# Redesigning an antibody Fv against a Porphyromonas NifU domain protein

The target is a nitrogen-fixing NifU domain-containing protein from Porphyromonas, possibly just one domain of it: MTDLSSRVDEITTIISSYVRPQLQAHGGDIALLRVAGEQVFVKVSGSCQACPSLSSTIREVVQETLRGELGLPTLMVTVDDSVSDELIAEALRIIRK

The starting Fv, numbered sequentially along each chain (H: marks heavy-chain residues and L: light-chain residues, while target residues have no prefix): VH: EVQLVESGGGLVQPGGSLRLSCAASGYTFETYYVHWVRQAPGKGLEWIGGINPKLGNAIFSPKFKGRFTISADTSKNTAYLQMNSLRAEDTAVYYCARASFRRGEAYWGQGTLVTVSS VL: DIQMTQSPSSLSASVGDRVTITCRASSSVSSILVHWYQQKPGKAPKLLIYSNTNLVSGVPSRFSGSRSGTDFTLTISSLQPEDFATYYCQQIYDYFTFGQGTKVEIK

The predicted pose of the binder on its target:
Amino acid sequence: MTDLSSRVDEITTIISSYVRPQLQAHGGDIALLRVAGEQVFVKVSGSCQACPSLSSTIREVVQETLRGELGLPTLMVTVDDSVSDELIAEALRIIRK
Amino acid sequence: EVQLVESGGGLVQPGGSLRLSCAASGYTFETYYVHWVRQAPGKGLEWIGGINPKLGNAIFSPKFKGRFTISADTSKNTAYLQMNSLRAEDTAVYYCARASFRRGEAYWGQGTLVTVSS
Amino acid sequence: DIQMTQSPSSLSASVGDRVTITCRASSSVSSILVHWYQQKPGKAPKLLIYSNTNLVSGVPSRFSGSRSGTDFTLTISSLQPEDFATYYCQQIYDYFTFGQGTKVEIK
């Protein structure tokens, strides 16, 4: 199991360059919360009116981007439910319709 | 050996369109972003945008969003830069690059010249 | 969103001199990472330093990178004739913005 704690600046930079601009264009944002082993925890904030499958799609985009840029195909990304529950719940209400 | 080869450059009139190709080989194409960078004669480097071929999502410098689009075809291991409504200031050498910032890996093509002139 | 102001725009130095090139970021965010490239006429850029301080394999050890606050620095400890080129920084935190370049001329 690879420990990502020494790569926090790289992870932050990848998220900021490849992910944040897409969210900010739709009124959202994303921030790194923490890393533990090969797990990366992020918070998604704001609203994305054009992104009805927000949490699922964002998790996949962040995960695949980090896996490619870091060369870690087993890296896992989790959207922290305790911090982003309101945004996830709103996105799910939109998707379920 | 990782190789990137740009093609499709040439002479085009203002207002015209051109599609550049970036043929990739020597690596698993869909797992890395492909970036487009240009350099006008005698000027500095300018990042245009990039695409993740696996996800199909593109990112753009704010300067270029709207006139340029980026796409990829994983069955051909090729990325594309579609340029529309070309202007004289778009005259430049256009590079594609696979940059892996995590390991200091940067693979650039040789560049292709686009000249926009009446 | 982050602009990189690269200085000087050109410099002239002798073989053996210590050369310093600086890129200043418009933001103090601690996670900013900068790459340094060398470009010779008619060639694609060549990566020298990645993520502020890491030397690319095969690049001579006279090249080094550092950061102090918002200033990112490329240093050539003892300039050689083959180091005549244009150098660019690239920040990779907010998009992928290049500095304007520094042309290094050997006296």

All structures and binding effects described here are computed predictions, and none is an experimental measurement.

Round 1. H:Tyr33Asp/H:Leu55Asn badly underperforms the starting design, our first reference, in silico. In the reference, H:Tyr33 in CDR-H1 packs against the target's Tyr18, and H:Leu55 in CDR-H2 against Val61. The variant cannot be placed reliably, so its contacts are unknown. Both replacements put small polar groups where there was hydrophobic packing, and either could be responsible.

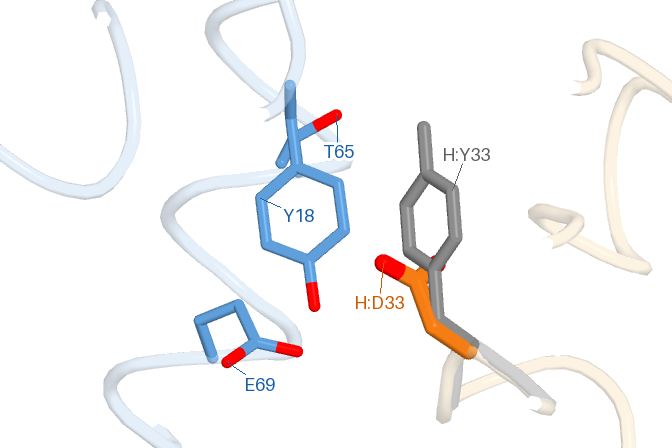
H:Tyr33Asp near Tyr18, Thr65 and Glu69, laid onto the earlier design's pose, with the old side chain gray, the new one orange and target residues blue. Here and below, any dashes link polar atoms that lie close in one sampled model; the text goes by what most predictions agree on, which may be fewer bonds.

Round 2. With H:Tyr33Thr/H:Ile59Phe/L:Ser31Thr/L:Ile92Phe, predicted affinity falls steeply. In the reference, H:Tyr33 and H:Ile59 both lean on Tyr18, L:Ser31 hydrogen-bonds to Asp9 and Thr13, and L:Ile92 sits against Thr13. Again no trustworthy pose emerges. Shrinking one neighbor of Tyr18 while enlarging another may spoil the fit around its ring, though the light-chain replacements could matter as much.

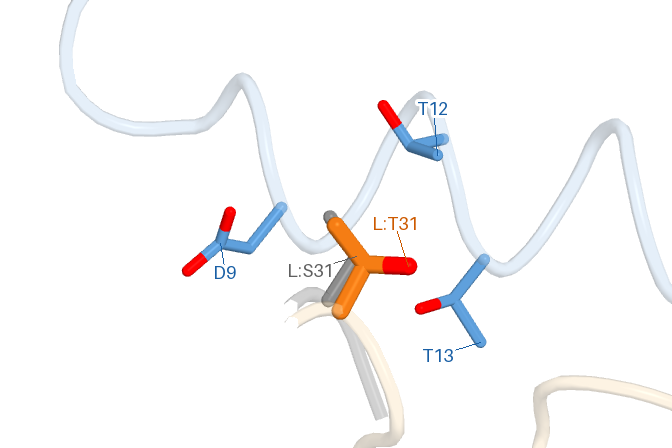
L:Ser31Thr with the target's Asp9, Thr12 and Thr13.

Round 3. H:Arg102Tyr/L:Phe96Tyr underperforms in silico. In CDR-H3, the arginine lay against Leu70 and Gly71; the tyrosine reaches Glu10, Ile14, Glu69 and Leu70 and hydrogen-bonds to Thr13. L:Tyr96 keeps the phenylalanine's packing on Ser17 and Tyr18. However, H:His35 loses its hydrogen bond and packing with Tyr18, and L:Tyr93 loses its main-chain pairing with Ser17. Those losses plausibly outweigh the new contacts.

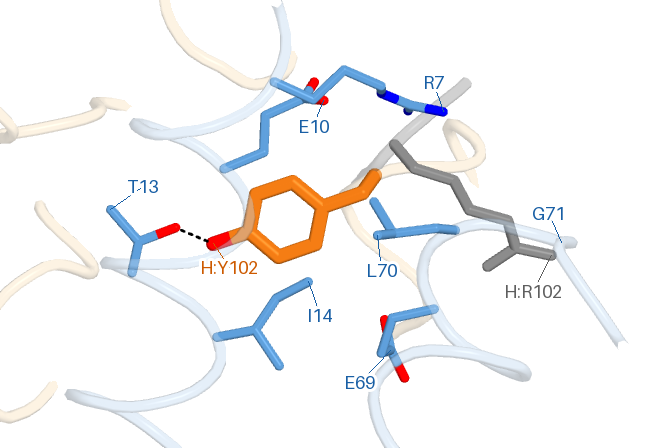
H:Arg102Tyr with Arg7, Glu10, Thr13, Ile14, Glu69, Leu70 and Gly71 of the target.

Round 4. Predicted affinity falls for H:Thr31Ala/H:Phe101Asp/H:Arg102Val/L:Tyr95Phe. H:Asp101 hydrogen-bonds to Tyr18 and Glu69, which the phenylalanine only brushed, but it also brings a negative charge close to Glu69. H:Val102 packs on Glu10 instead of Leu70 and Gly71. H:Ala31 still just grazes Gly68, and L:Phe95 stays on Pro21. I suspect the added hydrogen bonds cannot pay for gaining a carboxylate and losing a positive charge beside an acidic surface.

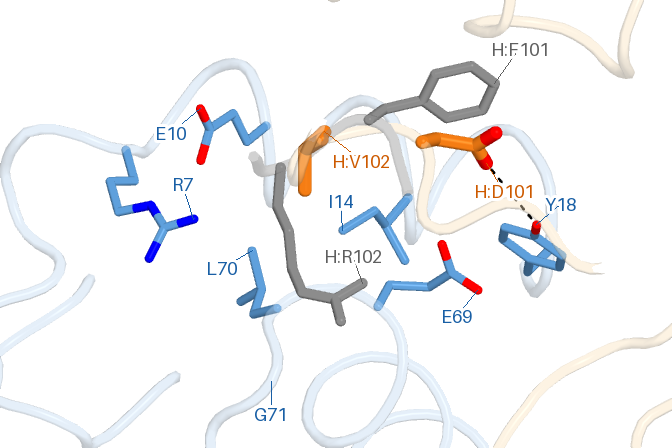
H:Arg102Val and H:Phe101Asp among the target's Arg7, Glu10, Ile14, Tyr18, Glu69, Leu70 and Gly71.

Round 5. H:Tyr33Phe/H:Leu55Asn/L:Ser51Gly/L:Phe96Trp underperforms by a wide margin in silico. The model finds no convincing placement. L:Ser51 had only skimmed Glu10, whereas H:Tyr33 and L:Phe96 both packed on Tyr18, where a larger tryptophan may not fit from the light-chain side. H:Leu55Asn also appeared in round 1, which makes it a suspect without isolating it.

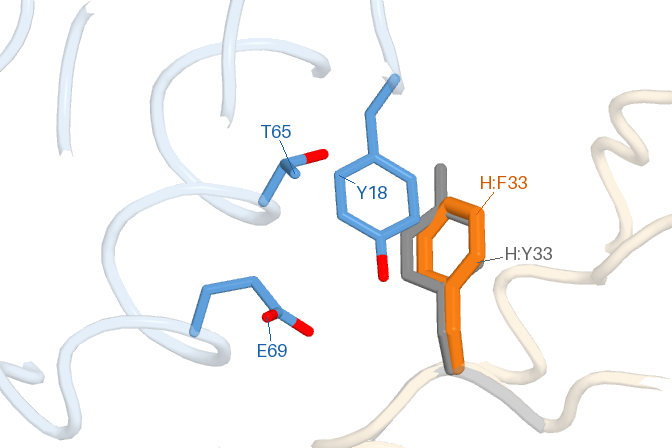
H:Tyr33Phe laid onto the earlier design's pose, beside Tyr18, Thr65 and Glu69.

Round 6. H:Arg103Glu/L:Ile92Val outperforms in silico and becomes the reference. In CDR-L3, valine does what isoleucine did, packing on Thr13 while its backbone hydrogen-bonds to Ser17, so the extra carbon seems dispensable. Neither arginine nor glutamate at H:103 makes a persistent contact with the target. The contacts do not explain this gain.

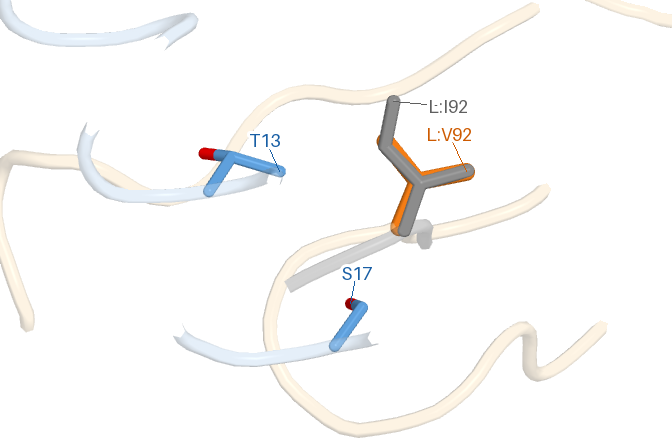
L:Ile92Val next to the target's Thr13 and Ser17.

Round 7. Predicted affinity drops sharply with H:Tyr33Ile/H:Arg102Gly/L:Ser51Ile/L:Tyr95Asn. In the new reference, H:Arg102 pairs main chain to main chain with Glu69 and packs on Gly71, L:Ser51 hydrogen-bonds to Glu10, and L:Tyr95 rests on Pro21. The variant has no dependable pose. Glycine could loosen CDR-H3, isoleucine cannot replace the serine hydroxyl, and Tyr18 loses its aromatic partner at H:33, but these effects cannot be separated.

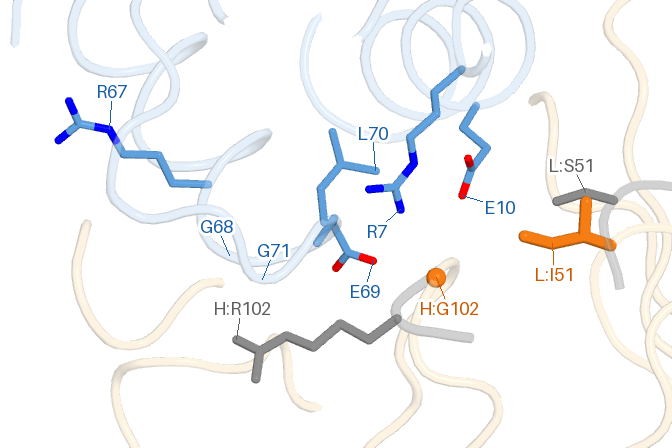
H:Arg102Gly and L:Ser51Ile with Arg7, Glu10 and target residues Arg67 through Gly71.

Round 8. H:Asn57Phe/L:Tyr93His leaves predicted affinity about level, and the reference stays. H:Phe57 keeps the asparagine's contact with Gln22 and adds Val61. L:His93 swaps packing on Thr13 for a hydrogen bond to it, and retains the packing on Ser16 and the backbone bonds to Ser16 and Ser17. Because so much of this contact runs through the main chain, a different ring may serve equally well.

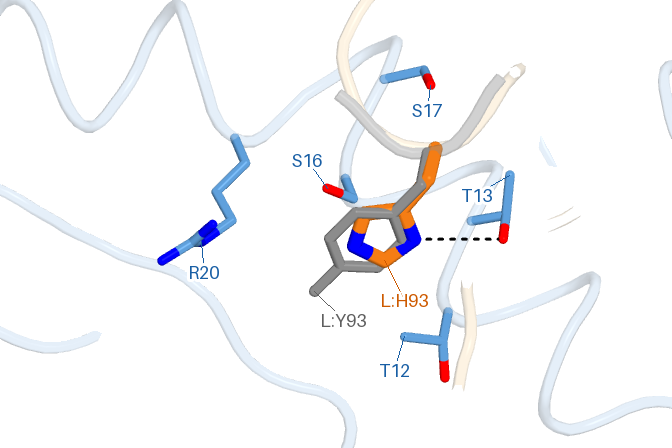
L:Tyr93His beside Thr12, Thr13, Ser16, Ser17 and Arg20 of the target.

Round 9. Predicted affinity rises with H:Tyr33Trp/H:Arg102Lys, and this variant takes over as the reference. The tryptophan still packs on Tyr18, and now also packs against and hydrogen-bonds to Thr65. An indole suits that job, offering a broad face and an NH donor to bridge two helical stretches. H:Lys102 reproduces the arginine's contacts with Glu69 and Gly71, while H:Lys54 adds packing on Glu64. The tryptophan is the more visible explanation, but it is not tested alone.

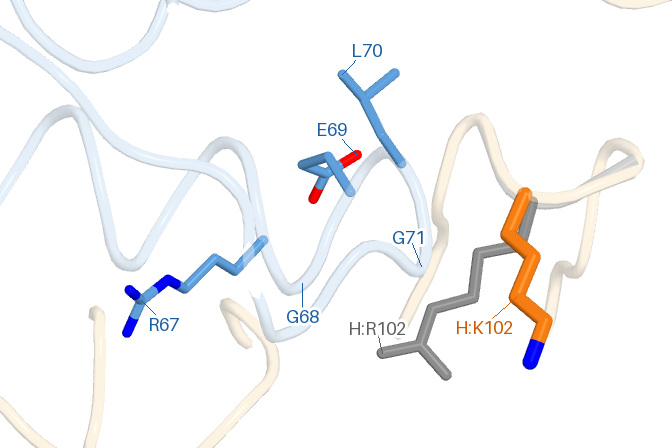
H:Arg102Lys alongside target residues Arg67 through Gly71.

Round 10. H:Tyr32Asn/H:Phe101His/L:Ser31Asn/L:Tyr93Leu heavily underperforms in silico. H:Phe101 had packed on Glu10, Ile14 and Glu69, with a main-chain bond to Glu69; the more polar histidine packs only on Gly71. H:Lys102 loses its hold too, and H:Asn32 gives up the tyrosine's contact with Gly68. On the light chain, L:Asn31 merely skims Thr12 and Thr13, which the serine engaged, and L:Leu93 keeps backbone bonds but none of the ring's packing. The loss probably reflects this loosening on both chains.

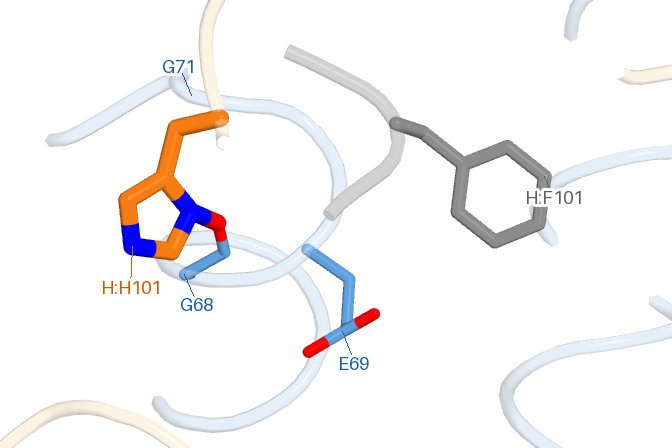
H:Phe101His near Gly68, Glu69 and Gly71, with the old binder laid onto the new pose.

Round 11. Predicted affinity falls with H:Asn57Thr/H:Lys102Arg. H:Thr57 packs on Gln22, whereas the reference's asparagine lies against Val61. The restored arginine makes the same contacts with Glu69 and Gly71 as lysine. These small differences do not clearly explain the decline, and they leave open whether lysine contributed in round 9.

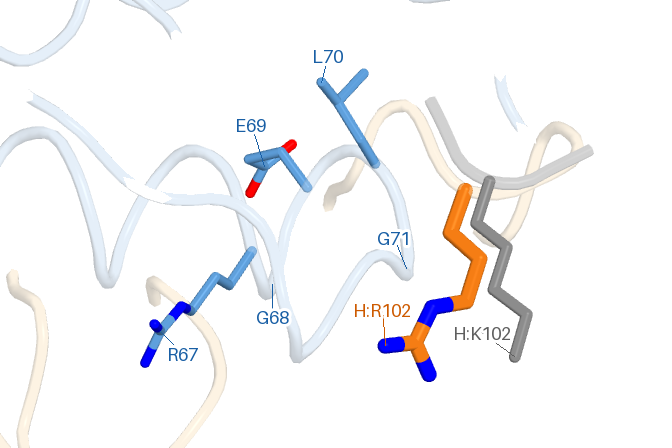
H:Lys102Arg with the target stretch from Arg67 to Gly71.

Round 12. L:Ser31Ile/L:Phe96Leu performs on a par with the reference in silico and is not kept. L:Ile31 stays on Thr12 but loses the backbone bond to Thr13. L:Leu96 only grazes Tyr18, where phenylalanine packed on both Ser17 and Tyr18. New hydrogen bonds from H:Leu55 to Ser55 and from H:Asn57 to Gln22 may compensate, or the lost contacts may simply be worth little.

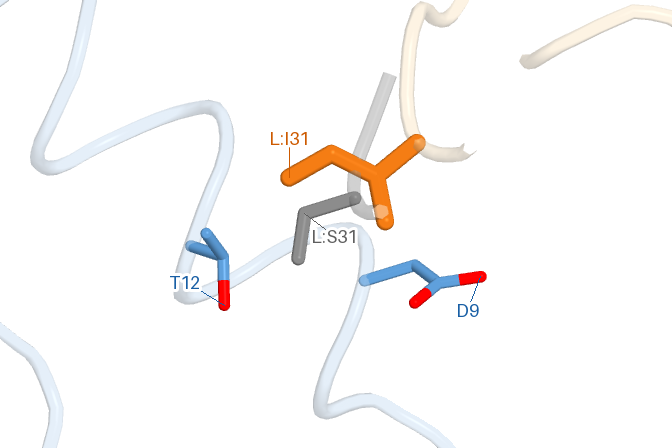
L:Ser31Ile by the target's Asp9 and Thr12.

Round 13. H:Ile59Thr/L:Phe96Leu underperforms in silico. H:Thr59 trades the isoleucine's packing on Tyr18 for a hydrogen bond to that residue's backbone and a contact with Pro21. L:Leu96 again falls short of Ser17 and Tyr18. The target tyrosine thus loses nonpolar cover from both chains, which new hydrogen bonds, including one from the H:Ala58 backbone to Gln22, apparently cannot make up.

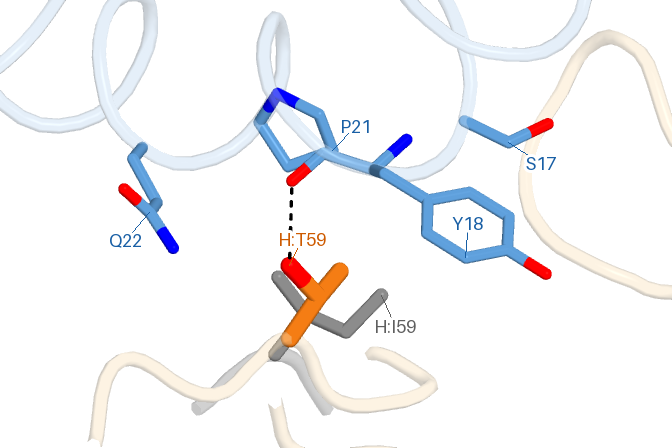
H:Ile59Thr with Ser17, Tyr18, Pro21 and Gln22 of the target.

Round 14. With H:Ile59Val/L:Phe96Leu, predicted affinity is essentially unchanged, so the reference stands. H:Val59 preserves the packing on Tyr18 and adds Pro21, while L:Leu96 remains loosely engaged. This variant differs from the previous one only in having valine instead of threonine. The two are nearly the same shape, so the comparison suggests that this site prefers a methyl to a hydroxyl, at least alongside L:Leu96.

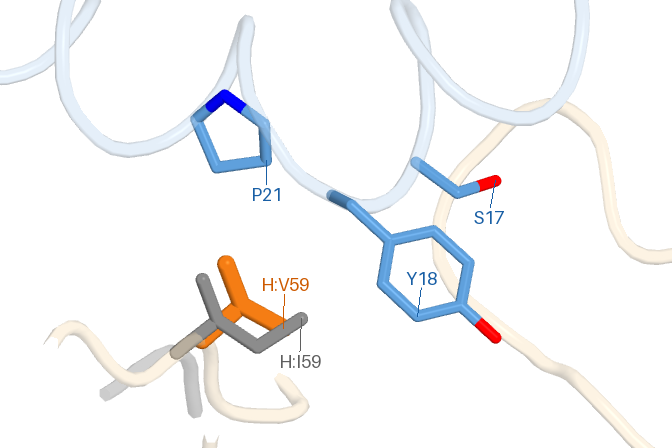
H:Ile59Val near the target's Ser17, Tyr18 and Pro21.

Round 15. H:Asn52Leu/H:Ala58Thr/H:Ser100Leu/L:Tyr95Gly outperforms in silico, and all four replacements pass into the reference. Their own contacts are modest. H:Leu52 grazes Glu64 and Thr65 as asparagine did, H:Thr58 just reaches Gln22, H:Leu100 packs on Glu69 like the serine, and L:Gly95 gives up Pro21. Elsewhere, H:Asn57 gains packing and a hydrogen bond with Gln22, and H:Lys102 picks up Leu70. The Fv may be seating better overall, but no single replacement can take the credit.

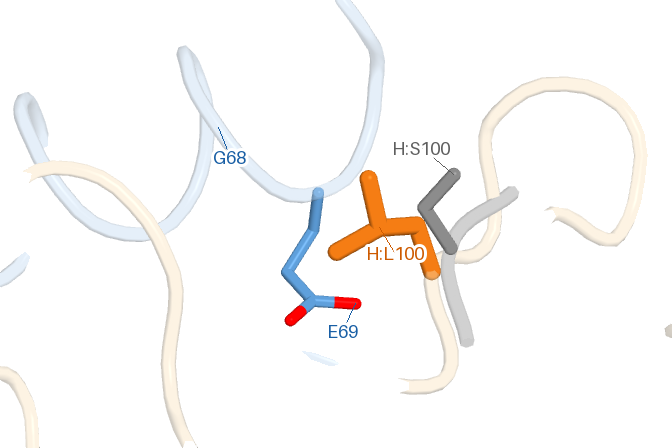
H:Ser100Leu beside Gly68 and Glu69 of the target.

Round 16. Predicted affinity falls for H:Leu55Ile/L:Leu33Phe. H:Ile55 still packs on Glu60, Val61 and Glu64, but lacks the leucine's backbone bond to Ser55. L:Phe33, in CDR-L1, covers the same Asp9, Glu10 and Thr13 as before. H:Asn57 stops packing on Gln22, and H:Phe101 on Glu69, although CDR-L3 gains backbone bonds to Ser17. The altered branching or added bulk may nudge neighboring loops out of their best positions.

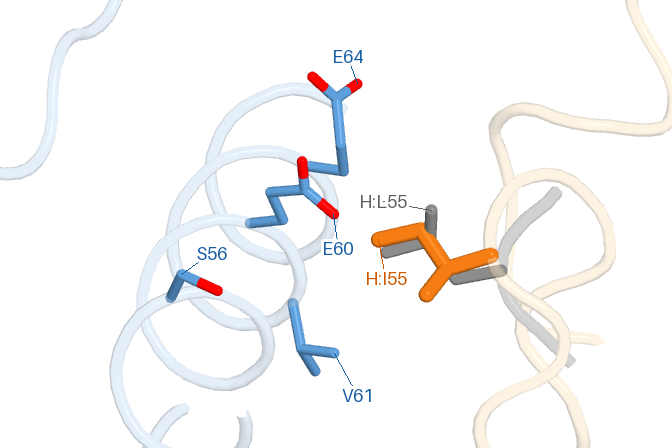
H:Leu55Ile with the target's Ser56, Glu60, Val61 and Glu64.

Round 17. H:Tyr32Gln/H:Ile59Tyr/H:Leu100His/L:Val92Gln underperforms severely in silico. Every new side chain adds hydrogen bonding to the old packing: H:Gln32 to the backbone of Gly68, H:His100 to that of Gly68 and Glu69, and both H:Tyr59 and L:Gln92 to Ser17. Yet H:Phe101 comes away from Glu10 and Ile14, as in round 10, and H:Asn57 loses its packing on Gln22. Polar groups must shed water to form such bonds, so they may return too little to offset the lost packing.

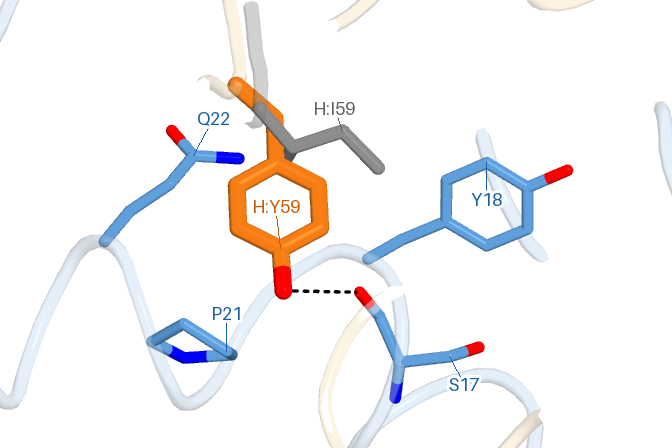
H:Ile59Tyr among Ser17, Tyr18, Pro21 and Gln22 of the target.

Round 18. With H:Leu52His/H:Leu55Tyr/H:Leu100Tyr/L:Ser51Asn, predicted affinity falls. H:Tyr55 keeps the packing on Glu60, Val61 and Glu64 but drops the backbone bond to Ser55, and neighboring H:Lys54 loses its salt bridge and packing with Glu64. H:His52 stays marginal, and H:Tyr100 makes weaker contact with Glu69 than leucine did. L:Asn51 gains a hydrogen bond and packing with Glu10, seemingly too little to cover the disturbance in CDR-H2.

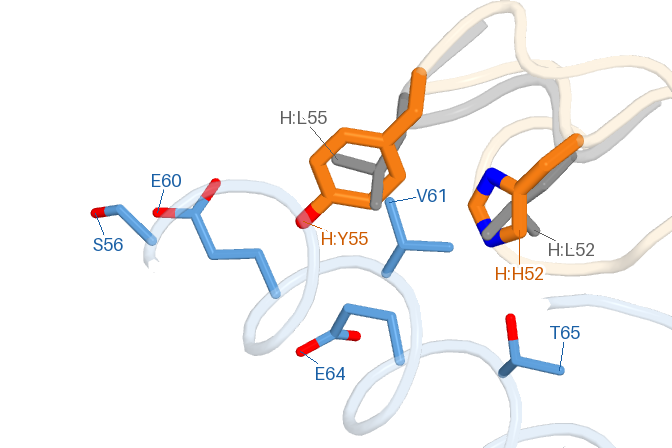
H:Leu55Tyr and H:Leu52His with Ser56, Glu60, Val61, Glu64 and Thr65 of the target.

The best design is the reference from round 15, carrying H:Tyr33Trp/H:Asn52Leu/H:Ala58Thr/H:Ser100Leu/H:Arg102Lys/H:Arg103Glu/L:Ile92Val/L:Tyr95Gly. Its predicted affinity is far above the starting design's, and its interface is modelled with confidence: VH: EVQLVESGGGLVQPGGSLRLSCAASGYTFETYWVHWVRQAPGKGLEWIGGILPKLGNTIFSPKFKGRFTISADTSKNTAYLQMNSLRAEDTAVYYCARALFKEGEAYWGQGTLVTVSS VL: DIQMTQSPSSLSASVGDRVTITCRASSSVSSILVHWYQQKPGKAPKLLIYSNTNLVSGVPSRFSGSRSGTDFTLTISSLQPEDFATYYCQQVYDGFTFGQGTKVEIK

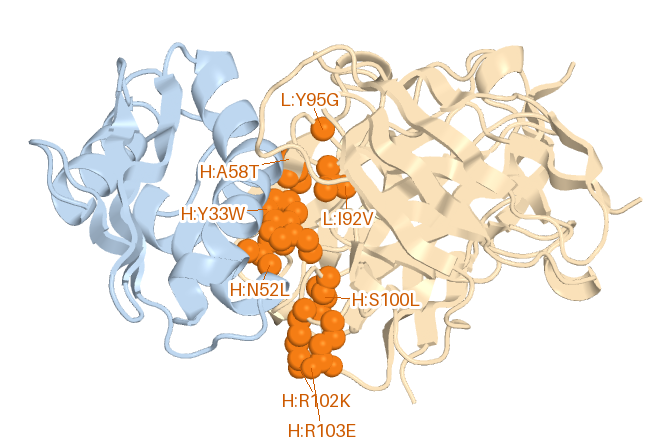
The whole final complex, with the target pale blue, the binder pale orange and side chains that differ from the start as orange spheres.

The predictions favor a binder that encloses the target's Tyr18. That means tryptophan at H:33, which also reaches Thr65, histidine at H:35 for a hydrogen bond, a branched nonpolar residue at H:59, and phenylalanine at L:96, where leucine can be tolerated. Along Glu69 to Gly71, they favor main-chain pairing from CDR-H3, with leucine at H:100, phenylalanine at H:101 reaching Glu10 and Ile14, and lysine at H:102, while H:Tyr32 covers Gly68.

In CDR-H2, the favored arrangement has H:Lys54 salt-bridged to Glu64, H:Leu55 against Val61, and H:Asn57 bonded to Gln22. The light chain follows the helix from Asp9 to Ser17, using L:Ser31, L:Leu33, a compact L:Val92 and a ring at L:93, with hydrogen bonds made through its backbone.

The models disfavor a hydroxyl in place of nonpolar packing at H:59. More tentatively, since these replacements came in groups, they disfavor small side chains at H:33, polar or acidic ones at H:101, departures from leucine at H:55, and bulk at H:59 or L:92. Above all, avoid adding hydrogen bonds at the expense of the packing around Tyr18 and Ile14.